Side-chain swaps in a minibinder against toxin YoeB

The target was toxin YoeB from the Parcubacteria group, possibly one domain of the full protein. Its binding site combined helix, strand and loop residues, with nonpolar side chains among charged ones.

Target sequence: MPRINKSSTTPRFEKSFRNLSGEIRKSAEKKIVLFESEFLHPSLKTHKLKGPLSNFWAFSITKSYRVLFRFLKSNEVIYYDIDTHDIYKK

Starting 94-residue minibinder: MLRRLLRRVRDEVRAATGAPLPGVDEKIAEADSLSELFETGVELLIYANRRLARGMEESTDPEERAAYRRAYRVVKGLGKEVVAEYDREAAALQ

Modelled complex:
Amino acid sequence: MPRINKSSTTPRFEKSFRNLSGEIRKSAEKKIVLFESEFLHPSLKTHKLKGPLSNFWAFSITKSYRVLFRFLKSNEVIYYDIDTHDIYKK
Amino acid sequence: MLRRLLRRVRDEVRAATGAPLPGVDEKIAEADSLSELFETGVELLIYANRRLARGMEESTDPEERAAYRRAYRVVKGLGKEVVAEYDREAAALQ
Repeated sequence: MPRINKSSTTPRFEKSFRNLSGEIRKSAEKKIVLFESEFLHPSLKTHKLKGPLSNFWAFSITKSYRVLFRFLKSNEVIYYDIDTHDIYKK
Repeated sequence: MLRRLLRRVRDEVRAATGAPLPGVDEKIAEADSLSELFETGVELLIYANRRLARGMEESTDPEERAAYRRAYRVVKGLGKEVVAEYDREAAALQ
């Protein structure tokens, strides 16, 4: 039930991932592995977004960073971005 | 059409924020594939979400804050349409 068996990325996700610090990138790698094996794991705080991105979902990789994604099918996702909660103050 | 929806999102964001959104007109007009067009749409929705939320939180003028809230609602609806239209057009290509 909670397993992702196919995932893909977008150019925006790839660029954001490359720009992460080494520490944050290691956390992202670890959390994506966890997400794909158990996407409802409590530490991920997987949730559907509100507002303009209301058809999109997010999960946390650190306290500050999250992954933006969309379900293509029940067990297939596409990753769109990695960003911070603080960005709309900047 | 997805392109028309993206132009509506662009226009709403410009009207609400005054942001120039450099390069967005060309990206919408010149996209070579449905996927490329949708990626532009997602970028615009990400920007809209951040910028309109900032306007709602930071504005001290009640009328300005209300205008941001109205734009946020409009773009929320358009965002749903963008995704639905992309899904419909992508399915038609299968």

Initially, the binder's helix 3 lay against target residues including Arg12, Phe56, Tyr80, Asp81 and Asp83, while helix 4 reached target Gly51, Pro52, Asn55 and Arg70. All structures and binding effects described here were computed, and none was measured experimentally. Swapped residues always belong to the binder.

1. Val75→Ala shortened a helix 4 side chain that rested on target Pro52. Predicted binding improved, and the swap was kept. Alanine still touched Pro52, and binder Glu39 gained a hydrogen bond to the backbone of target Arg12. The smaller residue may have let the helix settle closer.

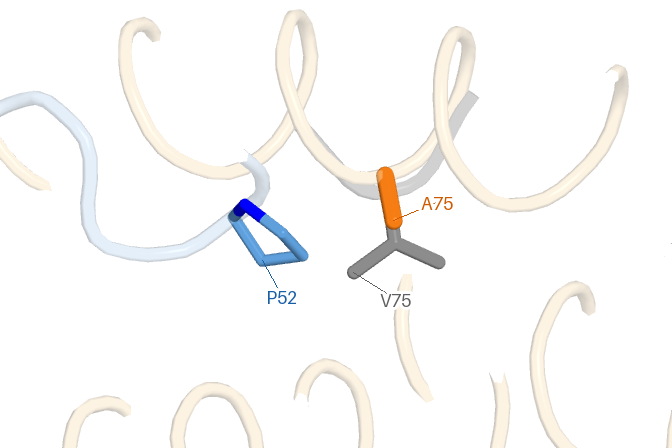
Val75→Ala beside target Pro52, with the old side chain gray, the new one orange and the target blue. Only one of the repeated predictions is pictured each time, with dashes for its possible hydrogen bonds; the discussion ignores those that don't recur across predictions.

2. Lys76→Asp + Tyr86→His altered helix 4, where the lysine touched target Gly51 and the tyrosine grazed target Arg70. This was a better predicted binder and became the best design so far. Both contacts persisted, binder Lys80 gained a hydrogen bond to target Ser54, and binder Glu39 lost its bond to target Arg12. The new bond may have helped, but neither swap could be credited alone.

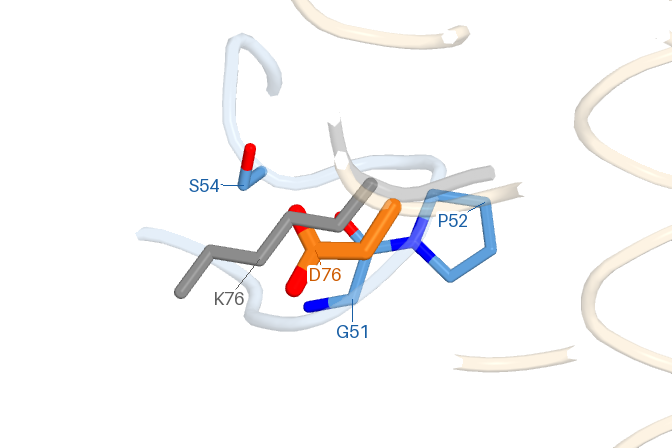
Lys76→Asp with target Gly51, Pro52 and Ser54.

3. Ala19→Arg placed a charge at a loop position with no lasting target contact. Predicted binding was essentially unchanged, and the swap was dropped. Arginine found no partner either, probably because it lay too far away.

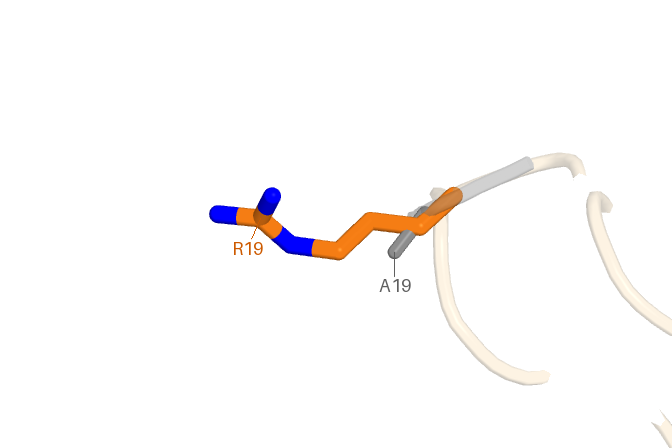
Ala19→Arg, with no target residue near enough to draw.

4. Val42→Trp + Asp76→Asn + Lys80→Asn replaced a helix 3 valine lying against target Phe56 and Tyr80, along with the helix 4 contacts to target Gly51 and Ser54. Predicted binding was greatly reduced, and the design was discarded. The binder docked differently, with its Trp42 against target Pro2, Phe39, Leu40, Trp57 and Phe71. The indole may have been too large for the original site.

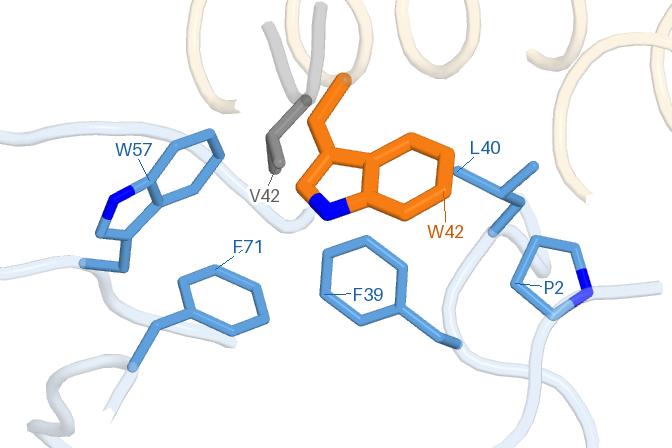
Val42→Trp near target Pro2, Phe39, Leu40, Trp57 and Phe71, with the old binder laid onto the new pose.

5. Glu39→Asp + Asp87→Asn shortened a helix 3 residue touching target Pro11 and neutralized a helix 4 residue salt-bridged to target Arg70. The result, a far poorer predicted binder, was set aside. In a different pose, binder Asp39 paired with target Lys48, and binder Asn87 hydrogen-bonded to target Ser74 and Asn75. Losing the Arg70 bridge plausibly removed an anchor.

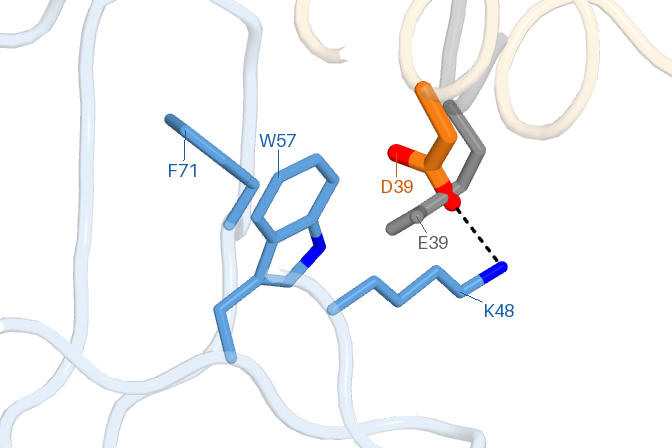
Glu39→Asp near target Lys48, Trp57 and Phe71, with the old binder laid onto the new pose.

6. Val42→Trp + Asp76→Ile changed the valine against target Phe56 and Tyr80 and the aspartate against target Gly51. The pair was predicted to weaken binding sharply and was rejected. No reliable binding arrangement emerged. As in design 4, crowding by tryptophan was a likely cause, although that swap was never tested alone.

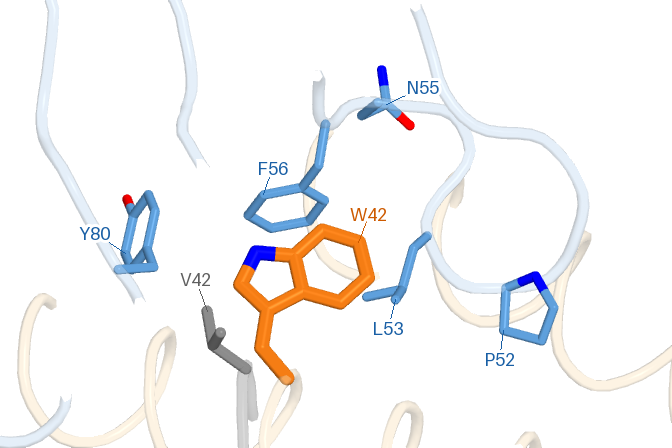
Val42→Trp laid onto the earlier design's pose, near target Pro52, Leu53, Asn55, Phe56 and Tyr80.

7. Glu39→Asp + Glu43→Asp + Ile46→Lys reworked helix 3. The glutamates had respectively touched target Pro11 and grazed target Arg12, while the isoleucine lay against target Arg12, Leu53 and Leu68. Predicted binding improved greatly, making this the best design so far. Binder Asp39 rested on target Arg12 and hydrogen-bonded to target Tyr80. Salt bridges joined binder Asp43 to target Arg12 and binder Lys46 to target Asp81 and Asp83. Binder Phe38, Leu45 and Tyr47 also gained contacts with target Phe56, Pro52 and Tyr88, respectively. Better charge pairing probably outweighed repulsion between the new lysine and target Arg12, though the individual contributions were not separated.

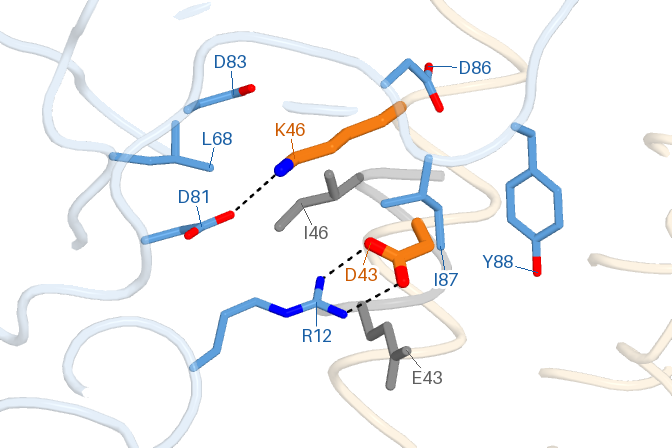
Ile46→Lys + Glu43→Asp amid target residues including Arg12, Asp81, Asp83 and Ile87.

8. Leu44→Val + Arg54→Lys affected helix 3, where the leucine only brushed target Tyr88 and the arginine had no consistent partner. Predicted binding stayed about level, and neither swap was retained. Neither new residue engaged the target, suggesting peripheral positions. Binder Tyr47 lost its packing against target Tyr88 without evident cost.

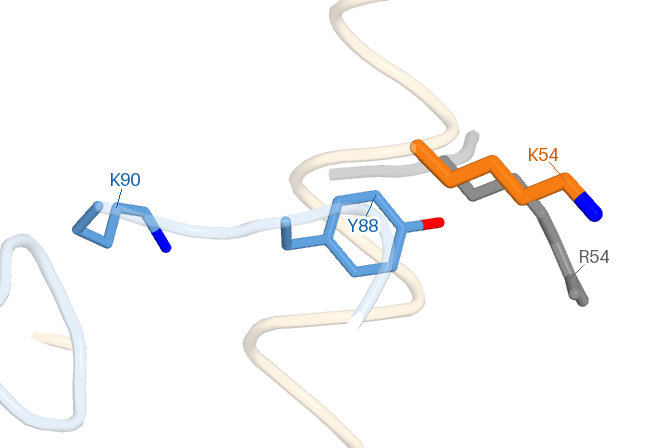
Arg54→Lys with target Tyr88 and Lys90.

9. Lys27→Leu + Asp39→Lys replaced a helix 2 residue skimming target Ile87 and reversed the charge beside target Arg12 and Tyr80. Predicted binding fell steeply, and the design was dropped. The binder could not be placed with confidence. Lysine at position 39 would probably repel target Arg12, and its side chain could not accept a hydrogen bond from Tyr80, although the other swap may have contributed.

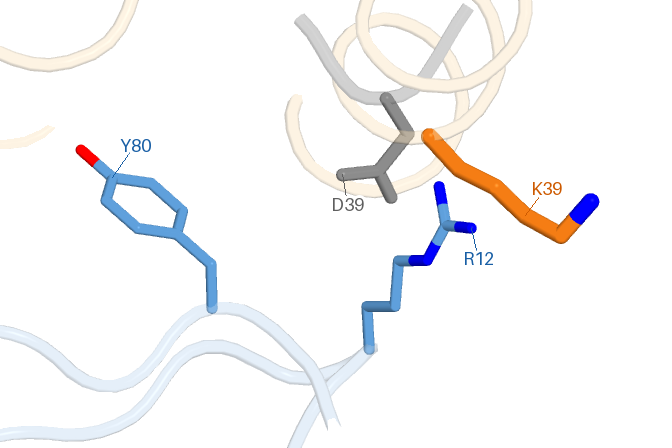
Asp39→Lys with target Arg12 and Tyr80.

10. Val83→Ile added one carbon to a helix 4 residue touching target Asn55. This gave a much poorer predicted binder, so valine stayed. Isoleucine reached target Phe56 as well as Asn55, and binder Leu45 gained contact with target Leu53. These added contacts did not explain the loss, though a tight fit was one possibility.

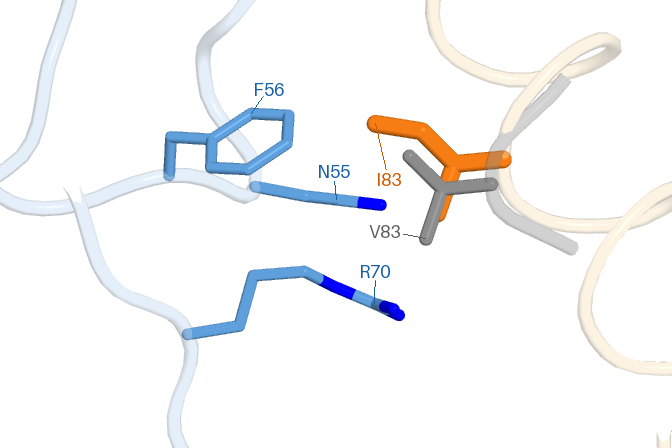
Val83→Ile with target Asn55, Phe56 and Arg70.

11. Asp39→Ser + Tyr72→Phe removed the charge beside target Arg12 and Tyr80, and the hydroxyl from a helix 4 ring lying on target Gly51 and Pro52. Together they were predicted to weaken binding greatly and were not kept. Serine hydrogen-bonded to both Arg12 and Tyr80, and phenylalanine preserved the ring's contacts. The contacts offered no clear cause, but the missing negative charge may have mattered.

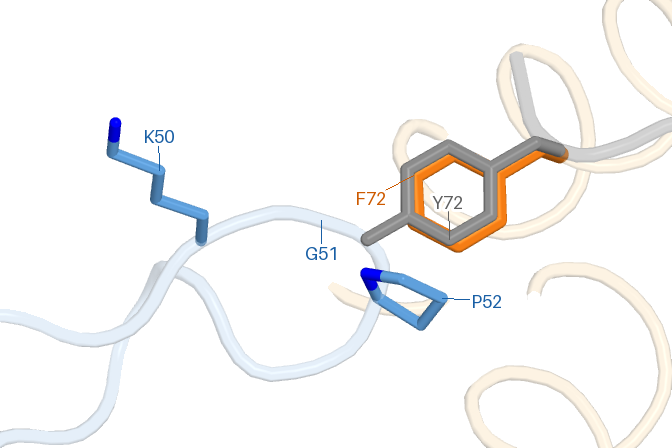
Tyr72→Phe with target Lys50, Gly51 and Pro52.

12. Tyr47→Leu replaced a helix 3 residue that leaned on target Tyr88 and made a backbone hydrogen bond to target Asp86. There was no appreciable change in predicted binding, and tyrosine was retained. Leucine made no persistent target contact, implying that those interactions contributed little.

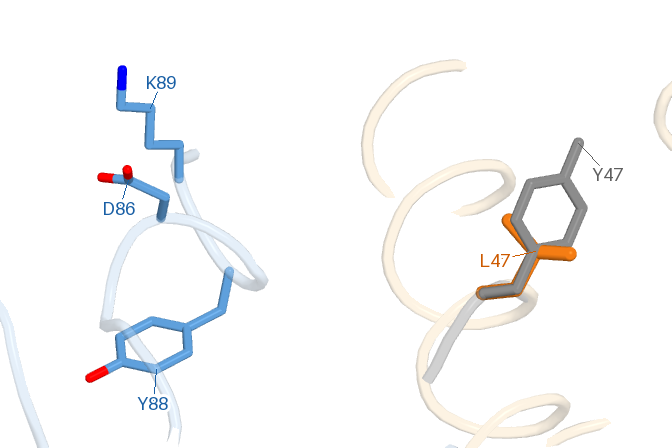
Tyr47→Leu with target Asp86, Tyr88 and Lys89.

13. Val83→Thr put a polar group of similar size against target Asn55. Predicted binding was reduced, and the swap was discarded. Threonine added a hydrogen bond to Asn55, while binder Tyr47 no longer lay against target Tyr88. The bond may not have repaid the cost of removing water from the hydroxyl.

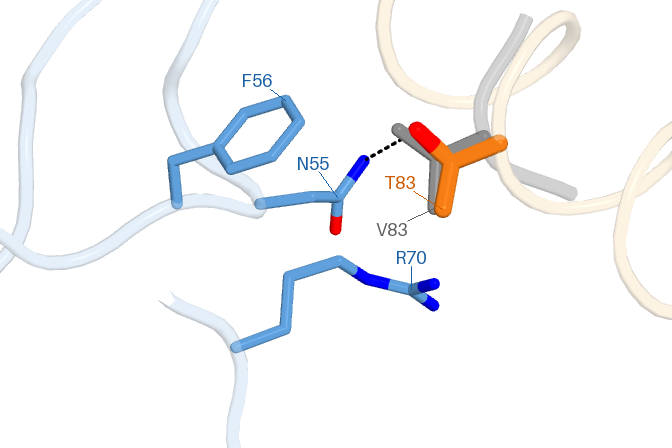
Val83→Thr with target Asn55, Phe56 and Arg70.

14. Lys46→Arg + Tyr47→Phe + Asp76→Phe changed the lysine bridging target Asp81 and Asp83, the tyrosine at target Asp86 and Tyr88, and the aspartate on target Gly51. The design was a poorer predicted binder and was not carried forward. Arginine bridged only Asp81, binder Phe47 disengaged, and binder Phe76 touched target Gly51 and Ser54. Since position 47 had tolerated leucine, the lost bridge or the new ring at position 76 seemed likelier causes.

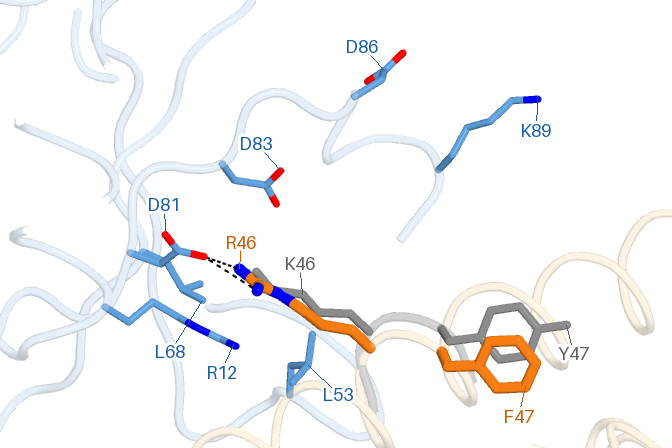
Lys46→Arg + Tyr47→Phe near target residues including Arg12, Asp81, Asp83 and Asp86.

15. Leu21→Phe + Phe38→Ile + Asp76→Ser altered a loop contact with target Tyr88, a helix 3 contact with target Phe56 and Tyr80, and the contact with target Gly51. A large drop in predicted binding ruled it out. The pose shifted, binder residues 21 and 38 lost their hold, the serine barely reached the target, and binder Asp39 lost its hydrogen bond to target Tyr80. Removing the ring at position 38 may have loosened the interface, but its effect was not isolated.

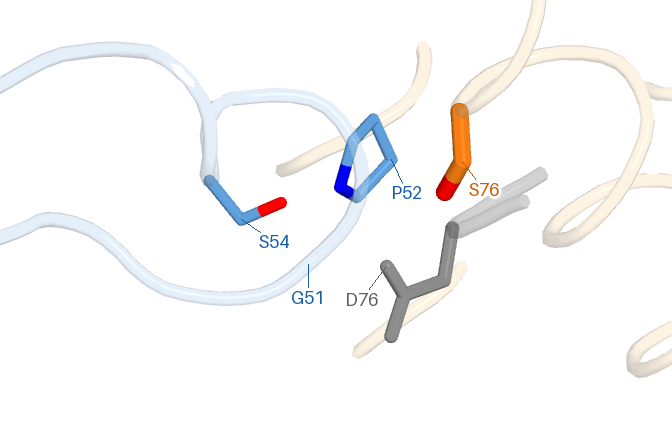
Asp76→Ser with target Gly51, Pro52 and Ser54.

16. Lys46→Arg + Val83→Ala enlarged the partner of target Asp81 and Asp83 and trimmed the residue on target Asn55. Predicted binding was far weaker, and the pair was rejected. No dependable pose was obtained. Poorer charge pairing and lost packing may have combined, consistent with earlier swaps at these positions.

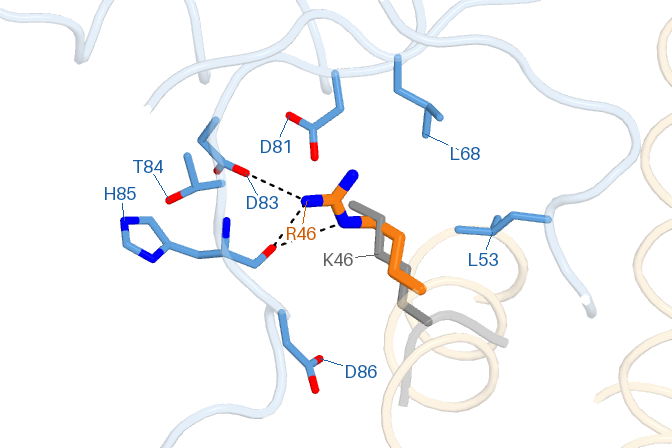
Lys46→Arg near target residues including Leu53, Leu68, Asp81 and Asp83.

Design 7 was the best overall and a far better predicted binder than the start. It carried Glu39→Asp + Glu43→Asp + Ile46→Lys + Val75→Ala + Lys76→Asp + Tyr86→His, and its interface was modelled with confidence.

Final sequence: MLRRLLRRVRDEVRAATGAPLPGVDEKIAEADSLSELFDTGVDLLKYANRRLARGMEESTDPEERAAYRRAYRVADGLGKEVVAEHDREAAALQ

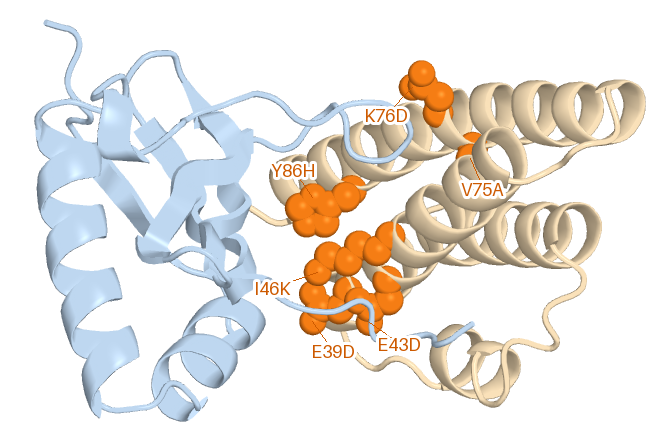
The final complex, with the target pale blue, the binder pale orange and side chains differing from the start as orange spheres.

The predictions favored matched charges along binder helix 3: aspartates at 39 and 43 facing target Arg12, and lysine at 46 reaching both target Asp81 and Asp83. Around these, they favored binder Phe38 and compact Val42 against target Phe56 and Tyr80. On helix 4, they preferred a small alanine at 75 on target Pro52, valine over isoleucine or threonine at 83 beside target Asn55, and an acid at 87 opposite target Arg70. Only the preferences at 75 and 83 rested on single swaps. Binder positions 19, 44, 47 and 54 tolerated the changes tried. Combined swaps argued for avoiding tryptophan at 42, arginine at 46, loss of the ring at 38, and loss of negative charge at 39 or 87.